# Antibody substitutions against the Pan1 EH domain

The starting design was an antibody Fv seated against a largely helical surface of the EH domain of Pan1, an actin cytoskeleton-regulatory complex protein from Aspergillus clavatus. All structures and binding outcomes here were predicted computationally, and none was measured in an experiment.

Target sequence: DQAKFEQLFKSAVGDSQTIDGGKAKELLLRSRLPGSELSKIWILSDTTKSGQLFFPEFALAMYLCNLRITGRELPPSLPEKIKNEVSSM

Starting design: VH: EVQLVESGGGLVQPGGSLRLSCAASGFTYNIPAIHWVRQAPGKGLEWVASIFLVLDLAYYADSVKGRFTISADTSKNTAYLQMNSLRAEDTAVYYCARPSDDSTTLLIMAYWGQGTLVTVSS VL: DIQMTQSPSSLSASVGDRVTITCRASQSISNDLAWYQQKPGKAPKLLIYSASSLQSGVPSRFSGSRSGTDFTLTISSLQPEDFATYYCQQNKGDDYTFGQGTKVEIK

Predicted structure:
């Protein structure tokens, strides 16, 4: 799963280490989740609040999508430890 | 202090148009979402439209689809509701609302404006 | 389409009474429900989000609970400032259906 996510991210960004909202929207829409949920997933995942997702943040976004696809709830906020780990990678 | 201020309401004839504005101030983060909710005289609350600004996604109640357009100008911290082909049943106080600066609660209407009255009458 | 059935439509109560207001969702909405208070001529005020989480600044006499698709707002000891209309609102998905409202009036 991580290897598939890495491959997807690299194909989306080319030489860049980030993905902007337009490209992220395209990829997240493949989940067929409601737009409000995708927007919440983006906000949770953008731990640096940069408006772009680095690889760890994109992996987090895909994990959160999978939670919703499998019927599990999103957290109202990330645990601080998770937030710090993702933003520091 | 956090404020939302609606403007642009007024009296308009059926078939006419109005543009409402929702100006936001006092927020420390980019506005993640803006919601419009209306309330007809003596009636309950009715959701009208929402825009989720991070992904630029907009959603509408069935009663207004095709007639209303929600948009935002983030450089001005302002959202807009363009209302076309107005009908008598669109008469209401229109509120804008948004979630708190907490990054995870896009759907919570934690802050509300004072409302602006739209009257659609011949 | 998720419909919210709110009951009762109105009630009369005295200061100090325990008041209970109910919303039922037409399908599962998890904990994606909020409660709002509205006084005449004023904008609504958020009380409870995520079914049971108390919004900052809201008195602890307000509480929310869920059992399946049934959601309850409780005011443990009604105060004079609590006479108002209360609305539930589901926020699952991309439509945000409100209940019809419950008017709480002084007896």
């Amino acid at each position: 799963d991580q290897a598939k996510f890495e491959q997807l991210f690299k194909s989306a960004v080319g030489d860049s280490q980030t993905i902007d909202g337009g490209k992220a929207k395209e990829l997240l829409l493949r989940s067929r989740l409601p737009g409000s949920e995708l927007s919440k997933i983006w906000i949770l995942s953008d731990t640096t609040k940069s408006g772009q997702l680095f690889f760890p943040e994109f992996a987090l976004a895909m994990y959160l999508c999978n939670l919703r696809i499998t019927g599990r709830e999103l957290p109202p906020s990330l645990p601080e430890k998770i937030k710090n780990e993702v933003s520091s990678m | 202090e956090v404020q939302l201020v609606e403007s642009g309401g007024g009296l308009v004839q059926p078939g006419g148009s109005l543009r409402l504005s929702c100006a936001a101030s006092g927020f420390t983060y980019n506005i993640p979402a803006i919601h419009w909710v209306r309330q007809a005289p003596g009636k309950g609350l009715e959701w009208v439209a929402s825009i989720f600004l991070v992904l630029d996604l907009a959603y509408y109640a069935d009663s207004v689809k095709g007639r209303f357009t929600i948009s935002a100008d983030t450089s001005k911290n302002t959202a807009y509701l363009q209302m076309n082909s107005l009908r008598a049943e669109d008469t209401a106080v229109y509120y804008c609302a948004r979630p708190s600066d907490d990054s995870t609660t896009l759907l919570i209407m934690a802050y509300w404006g004072q409302g602006t009255l739209v009257t659609v009458s011949s | 389409d998720i419909q919210m059935t709110q009951s009762p439509s109105s009630l009369s109560a005295s200061v100090g009474d325990r008041v209970t207001i109910t919303c039922r969702a037409s399908q599962s909405i998890s904990n994606d429900l909020a409660w709002y208070q509205q006084k005449p001529g004023k904008a609504p005020k958020l009380l409870i989000y995520s079914a049971s989480s108390l919004q900052s600044g809201v008195p602890s006499r307000f509480s929310g609970s869920r059992s399946g698709t049934d959601f309850t707002l409780t005011i443990s000891s009604l105060q004079p400032e609590d006479f108002a209309t209360y609305y539930c609102q589901q926020n699952k998905g991309d439509d945000y259906t409100f209940g019809q409202g419950t008017k709480v009036e002084i007896k």

Numbering runs sequentially along each chain, without an antibody scheme. Binder residues are marked heavy or light, and all others belong to the target.

The Fv gathered around the target stretch from Pro34 to Leu44. From CDR-H2, heavy Phe52 lay against Ser36 and Ser39, heavy Val54 against Trp42 and Ile43, and heavy Leu55 against Lys25, Leu38 and Ser39. CDR-H3 brought heavy Leu106 and heavy Leu107 onto the same helix, while light Asp94 in CDR-L3 sat at its beginning. Each candidate was made from, and compared with, the best design so far, called the working design.

## Around the central target helix

The first candidate combined heavy S103D, light S30I and light D94P, and came out far behind in the prediction. The two serines had only grazed Ile43 and Glu73, respectively, whereas light Asp94 had hydrogen-bonded to the backbone of Gly35 and Ser36. A proline side chain cannot do that, but the candidate had no reliable pose and the blame could not be divided.

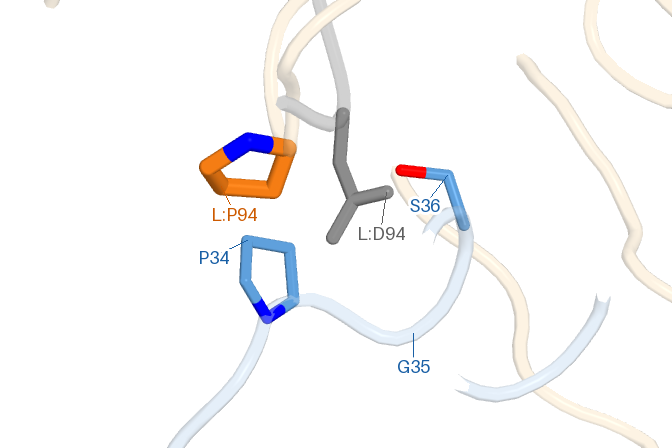
Light D94P beside target Pro34, Gly35 and Ser36, with the old side chain gray, the new one orange and target residues blue. The close-ups each come from a single predicted structure, whose polar contacts are dashed; a bond that most other predictions lack is treated as absent in the text.

With heavy F52W, Y59R and L107A together, predicted binding was much weaker. Heavy Phe52 and heavy Leu107 had rested on Ser36, and heavy Tyr59 had hydrogen-bonded to the Gly35 backbone. Changing size and charge so close to the helix may have spoiled the fit, although no dependable pose showed how.

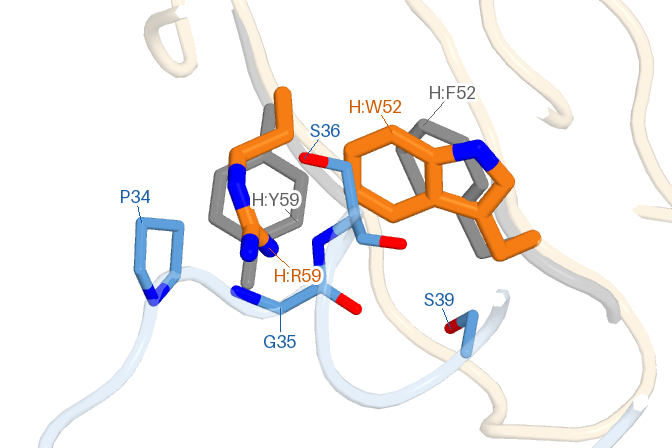
Heavy F52W and Y59R, laid onto the earlier pose, near target Pro34, Gly35, Ser36 and Ser39.

Heavy S103V alone was predicted to diminish binding. The serine had only brushed Ile43, and the valine candidate could not be placed with confidence. So faint an original contact did not explain the loss.

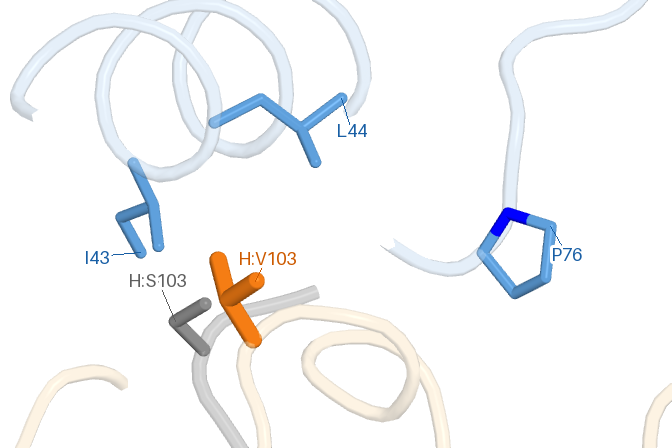
Heavy S103V, laid onto the earlier pose, with target Ile43, Leu44 and Pro76.

Light D94Y fell far behind in the prediction. Aspartate suits the start of a helix, where exposed backbone NH groups can donate hydrogen bonds to its carboxylate. The bulky, neutral tyrosine probably could not reproduce that arrangement at Gly35 and Ser36, and the pose became uncertain.

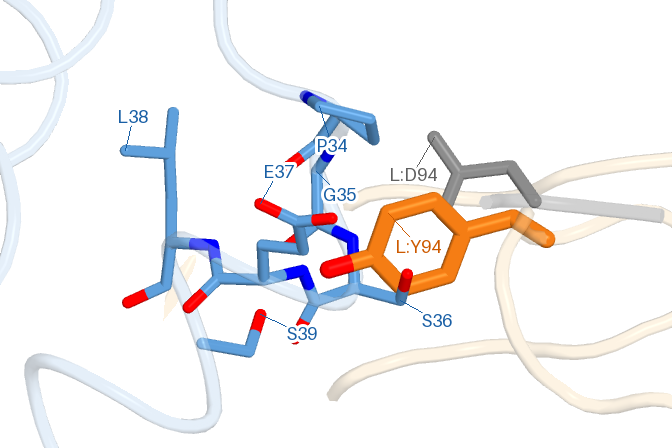
Light D94Y, laid onto the earlier pose, beside target Pro34 through Ser39.

Heavy P32T left predicted binding about the same. The threonine settled against Ile43, which the CDR-H1 proline had merely skimmed, but the closer contact brought no clear benefit and the proline stayed.

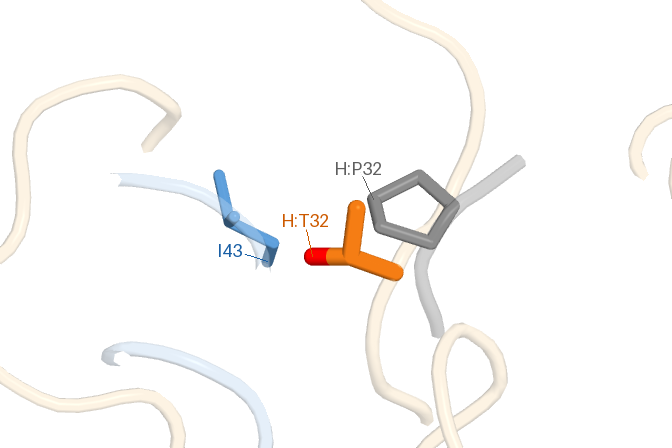
Heavy P32T next to target Ile43.

Heavy F52N, L55H and T104A were together predicted to diminish binding sharply. Two hydrophobic side chains lying on Ser39 and its neighbors became more polar, and the threonine that had hydrogen-bonded to the Pro76 backbone lost its hydroxyl. Any of these could have mattered, and no trustworthy pose emerged.

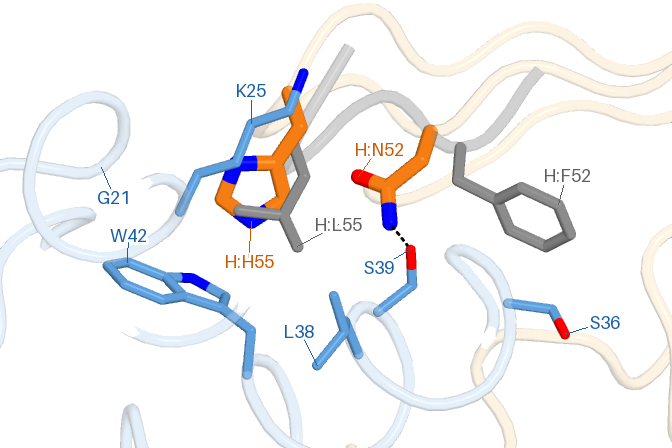
Heavy L55H and F52N among target Gly21, Lys25, Ser36, Leu38, Ser39 and Trp42.

## The heavy-chain rim

Heavy N30R came out ahead in the prediction and entered the working design. The CDR-H1 asparagine had made no steady contact, and the arginine only just reached Gly51. Elsewhere, the backbone of heavy Asp56 gained a hydrogen bond to Lys25, and heavy Val54 and heavy Leu107 met Ser39, while other contacts disappeared, including the bond from heavy Tyr59 to Gly35. The benefit may have come from this resettling, since the arginine's own contact explained little.

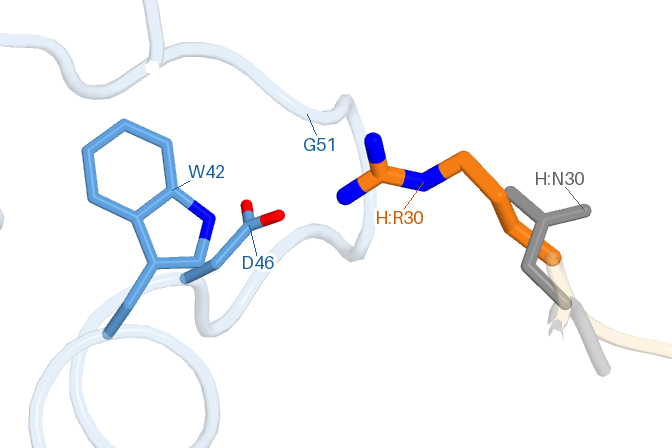
Heavy N30R with target Trp42, Asp46 and Gly51.

On that background, heavy T104E gave weaker predicted binding. The threonine by then had no stable contact, and glutamate only grazed Pro76, although heavy Tyr59 recovered its bond to Gly35. A charge without a partner may have been costly, but the contacts gave no clear reason.

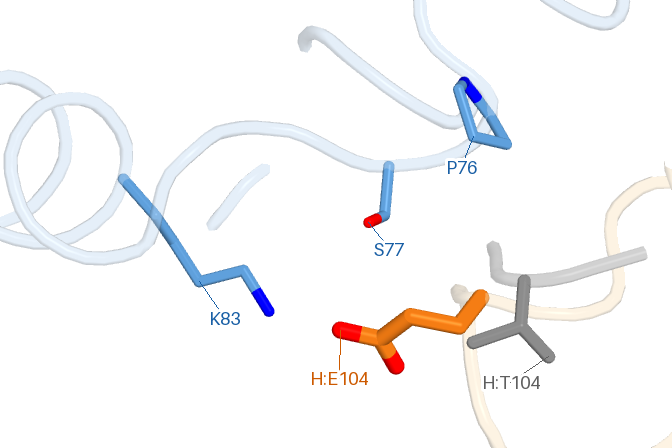
Heavy T104E near target Pro76, Ser77 and Lys83.

## The light-chain loops and CDR-H3

Light D32Y, K92Y and Y96F together were predicted to boost binding, and all three were carried forward. Light Asp32 had formed a salt bridge with Lys40 but sat near the like-charged Glu37, while light Lys92 had paired with Glu37 but sat near Arg68. Afterwards, light Tyr32 hydrogen-bonded to Glu37 and lay against both Glu37 and Lys40. Light Tyr92 rested on Pro34 and made a backbone hydrogen bond to Ser36, and light Phe96 kept the existing contact with Ser36.

On this patch of mixed charge, tyrosines plausibly helped by replacing competing attraction and repulsion with packing and hydrogen bonds. Heavy-chain packing also increased, and no single substitution could be credited.

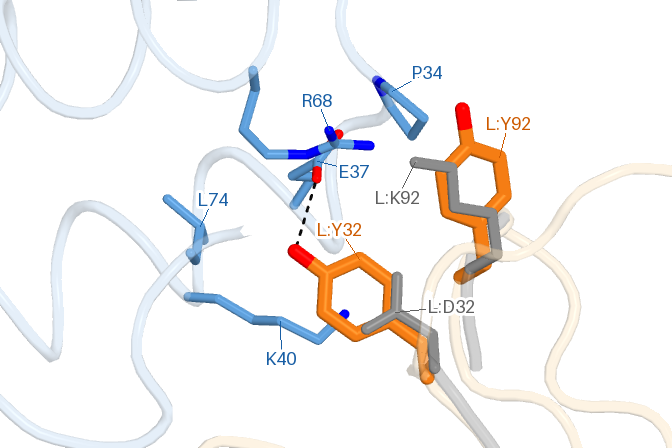
Light K92Y and D32Y with target Pro34, Glu37, Lys40, Arg68 and Leu74.

Heavy S103D, now on its own, made predicted binding much weaker. Serine had lightly touched Ile43, Lys49 and Pro76, whereas aspartate brushed only Ile43 and formed no salt bridge. Heavy Leu55 also lost Leu28 and heavy Leu107 lost Lys40, suggesting a disturbance beyond the substituted site.

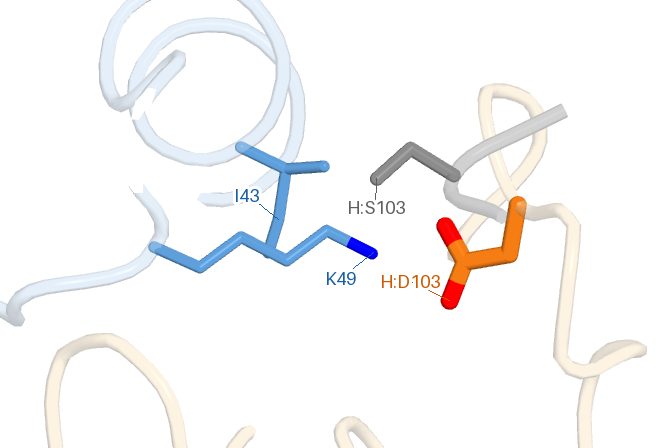
Heavy S103D beside target Ile43 and Lys49.

Light G93N put its candidate far behind in the prediction. The backbone hydrogen bond to Ser36 survived, but light Tyr32 lost its packing against Glu37 and light Tyr92 came away from Pro34. Glycine may have allowed a loop shape that seated those rings.

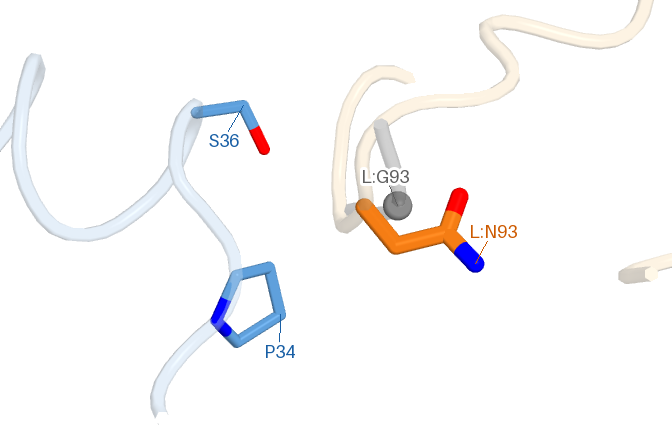
Light G93N beside target Pro34 and Ser36.

Predicted binding was weaker with heavy Y59H, L106V and L107D. Histidine kept only a faint contact with Gly35, and valine skimmed the helix where heavy Leu106 had pressed against Lys40, Ile43 and Leu44. Heavy Asp107 formed a salt bridge with Lys40 but gave up the leucine's contacts with Ser36, Ser39 and Ile43. The new ion pair apparently did not repay the lost packing.

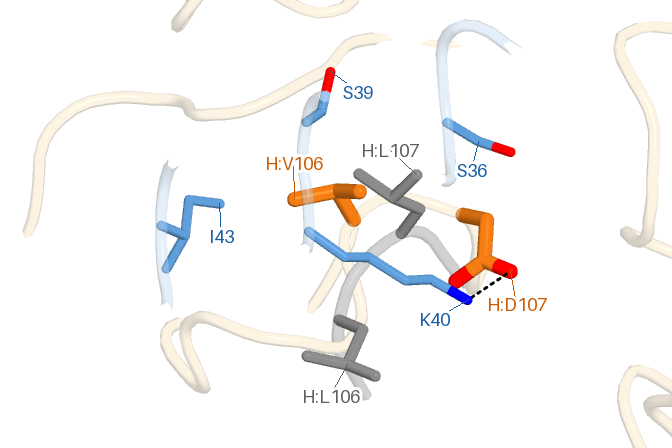
Heavy L107D and L106V, with the old binder laid onto the new pose, near target Ser36, Ser39, Lys40 and Ile43.

## CDR-H1, CDR-H2 and the length of the helix

Heavy A33I came out behind in the prediction. Neither side chain made steady contact with the target, yet heavy Val54 lost Ser39, heavy Leu55 lost Leu28 and light Tyr32 lost its hydrogen bond to Glu37. Although CDR-L3 gained hydrogen bonds, the added bulk may have nudged neighboring loops out of place.

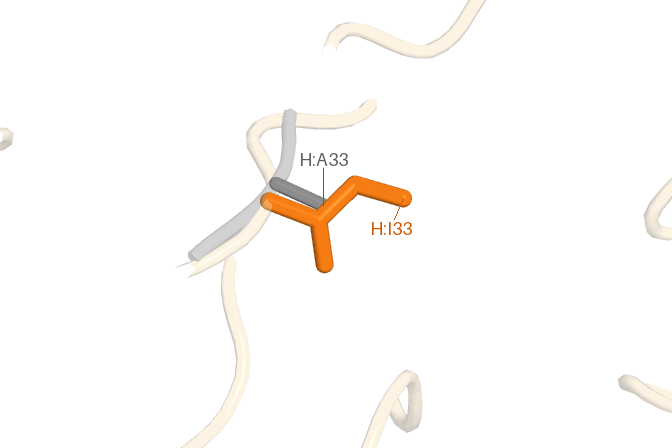
Heavy A33I, with no target residue close enough to be drawn.

The combination of heavy Y29L, V54P and L106A was predicted to diminish binding. Heavy Leu29 lacked the tyrosine's contact with Lys49, heavy Pro54 kept only Trp42, and heavy Ala106 kept only Ile43. Heavy Phe52 shifted its contacts from Gly35 and Ser36 to Trp42 and Ile43. Thinner coverage was a likely cause, though the substitutions' separate effects were unknown.

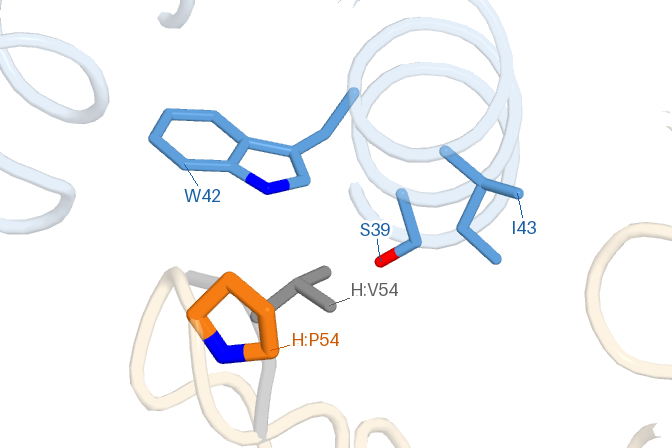
Heavy V54P against target Ser39, Trp42 and Ile43.

For light D94Q, predicted binding was far weaker. Aspartate had still rested on Pro34 and bonded to the Gly35 and Ser36 backbone, while glutamine yielded no reliable pose. Glutamine can form hydrogen bonds but is longer and neutral. Together with the tyrosine result, this suggested that the site depended on aspartate's short reach, its charge, or both.

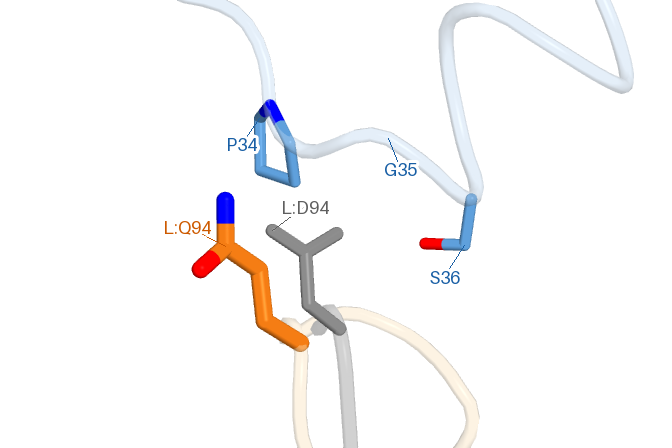
Light D94Q at target Pro34, Gly35 and Ser36.

Heavy V54W finished behind the working design in the prediction. Tryptophan kept Trp42 and Ile43 and extended to Gly51, but lost Ser39, which heavy Leu55 picked up. The compact valine seemed to fit this part of the helix better than a large ring did.

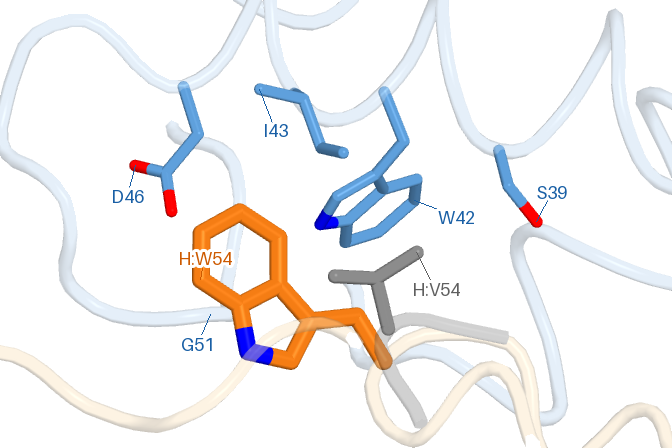
Heavy V54W with target Ser39, Trp42, Ile43, Asp46 and Gly51.

## Near target Lys40 and Lys49

Light N91D gave stronger predicted binding and joined the working design. It preserved the backbone hydrogen bond to Lys40 and added a salt bridge to the same residue, while heavy Leu55 gained contact with Ser39. Aspartate is nearly the same shape as asparagine, so it probably supplied a complementary charge with little disruption. Lys40 had lost an acidic partner earlier through light D32Y.

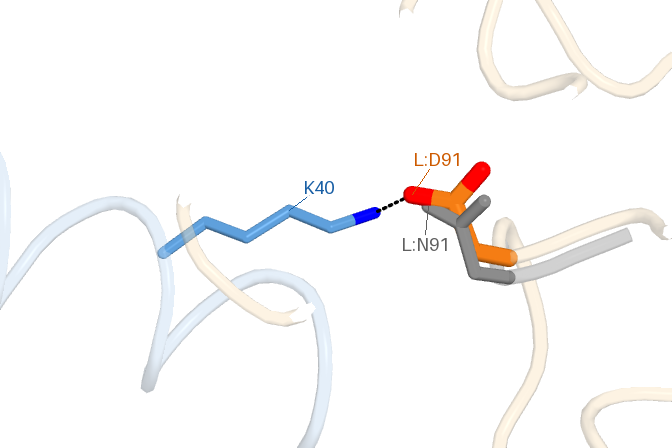
Light N91D beside target Lys40.

A candidate carrying heavy P99G, heavy S103D and light G93N came out behind in the prediction. Heavy position 99 had no steady contact before or after. Heavy Asp103 this time lay against Ile43 and paired with Lys49, but heavy Tyr29 lost that lysine and heavy Arg30 came close to its like charge. Light Asn93 also lacked the glycine's backbone bond to Ser36. These costs, perhaps with a looser CDR-H3, appeared to outweigh the salt bridge.

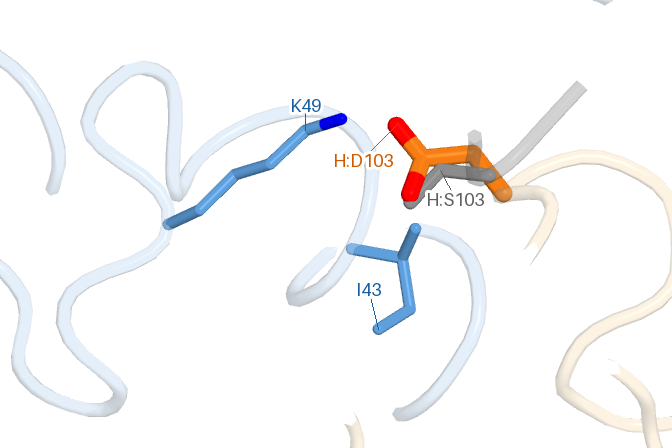
Heavy S103D with target Ile43 and Lys49.

## The whole interface

The best design carried heavy N30R and light D32Y, N91D, K92Y and Y96F. It came out far ahead of the starting design in the prediction, and its interface was modelled with moderate confidence.

Final design: VH: EVQLVESGGGLVQPGGSLRLSCAASGFTYRIPAIHWVRQAPGKGLEWVASIFLVLDLAYYADSVKGRFTISADTSKNTAYLQMNSLRAEDTAVYYCARPSDDSTTLLIMAYWGQGTLVTVSS VL: DIQMTQSPSSLSASVGDRVTITCRASQSISNYLAWYQQKPGKAPKLLIYSASSLQSGVPSRFSGSRSGTDFTLTISSLQPEDFATYYCQQDYGDDFTFGQGTKVEIK

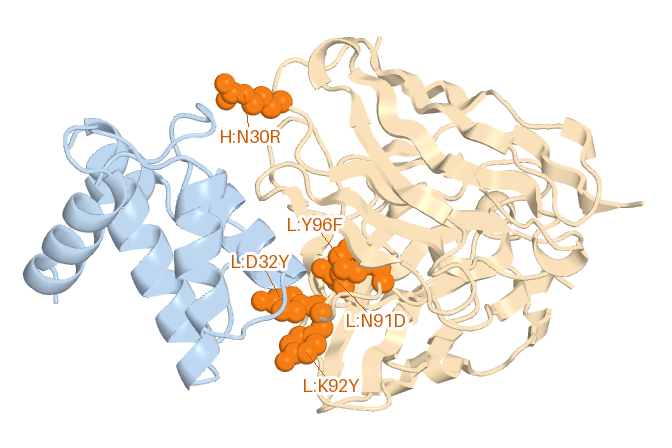
The whole final complex, with the target pale blue, the binder pale orange and side chains that differ from the start as orange spheres.

The predictions favored hydrophobic coverage of the helix from Gly35 to Leu44, supplied by an aromatic ring at heavy 52, a compact valine at heavy 54 and leucines at heavy 55, 106 and 107. Apart from the valine, the evidence for these came from combined substitutions. At the rim, arginine was preferred to asparagine at heavy 30, for reasons that remained unclear.

On the light chain, the predictions favored aspartate at 94 for the start of the helix, glycine beside it at 93, and aspartate at 91 to pair with Lys40. Tyrosines at light 32 and 92, introduced along with light Phe96, suited the mixed charges nearby.

The changes to avoid, by the same predictions, were replacing light Asp94 or light Gly93, enlarging heavy Ala33, heavy Val54 or heavy Ser103, putting an acidic side chain at heavy 103 or 104, and giving up existing packing in exchange for a salt bridge.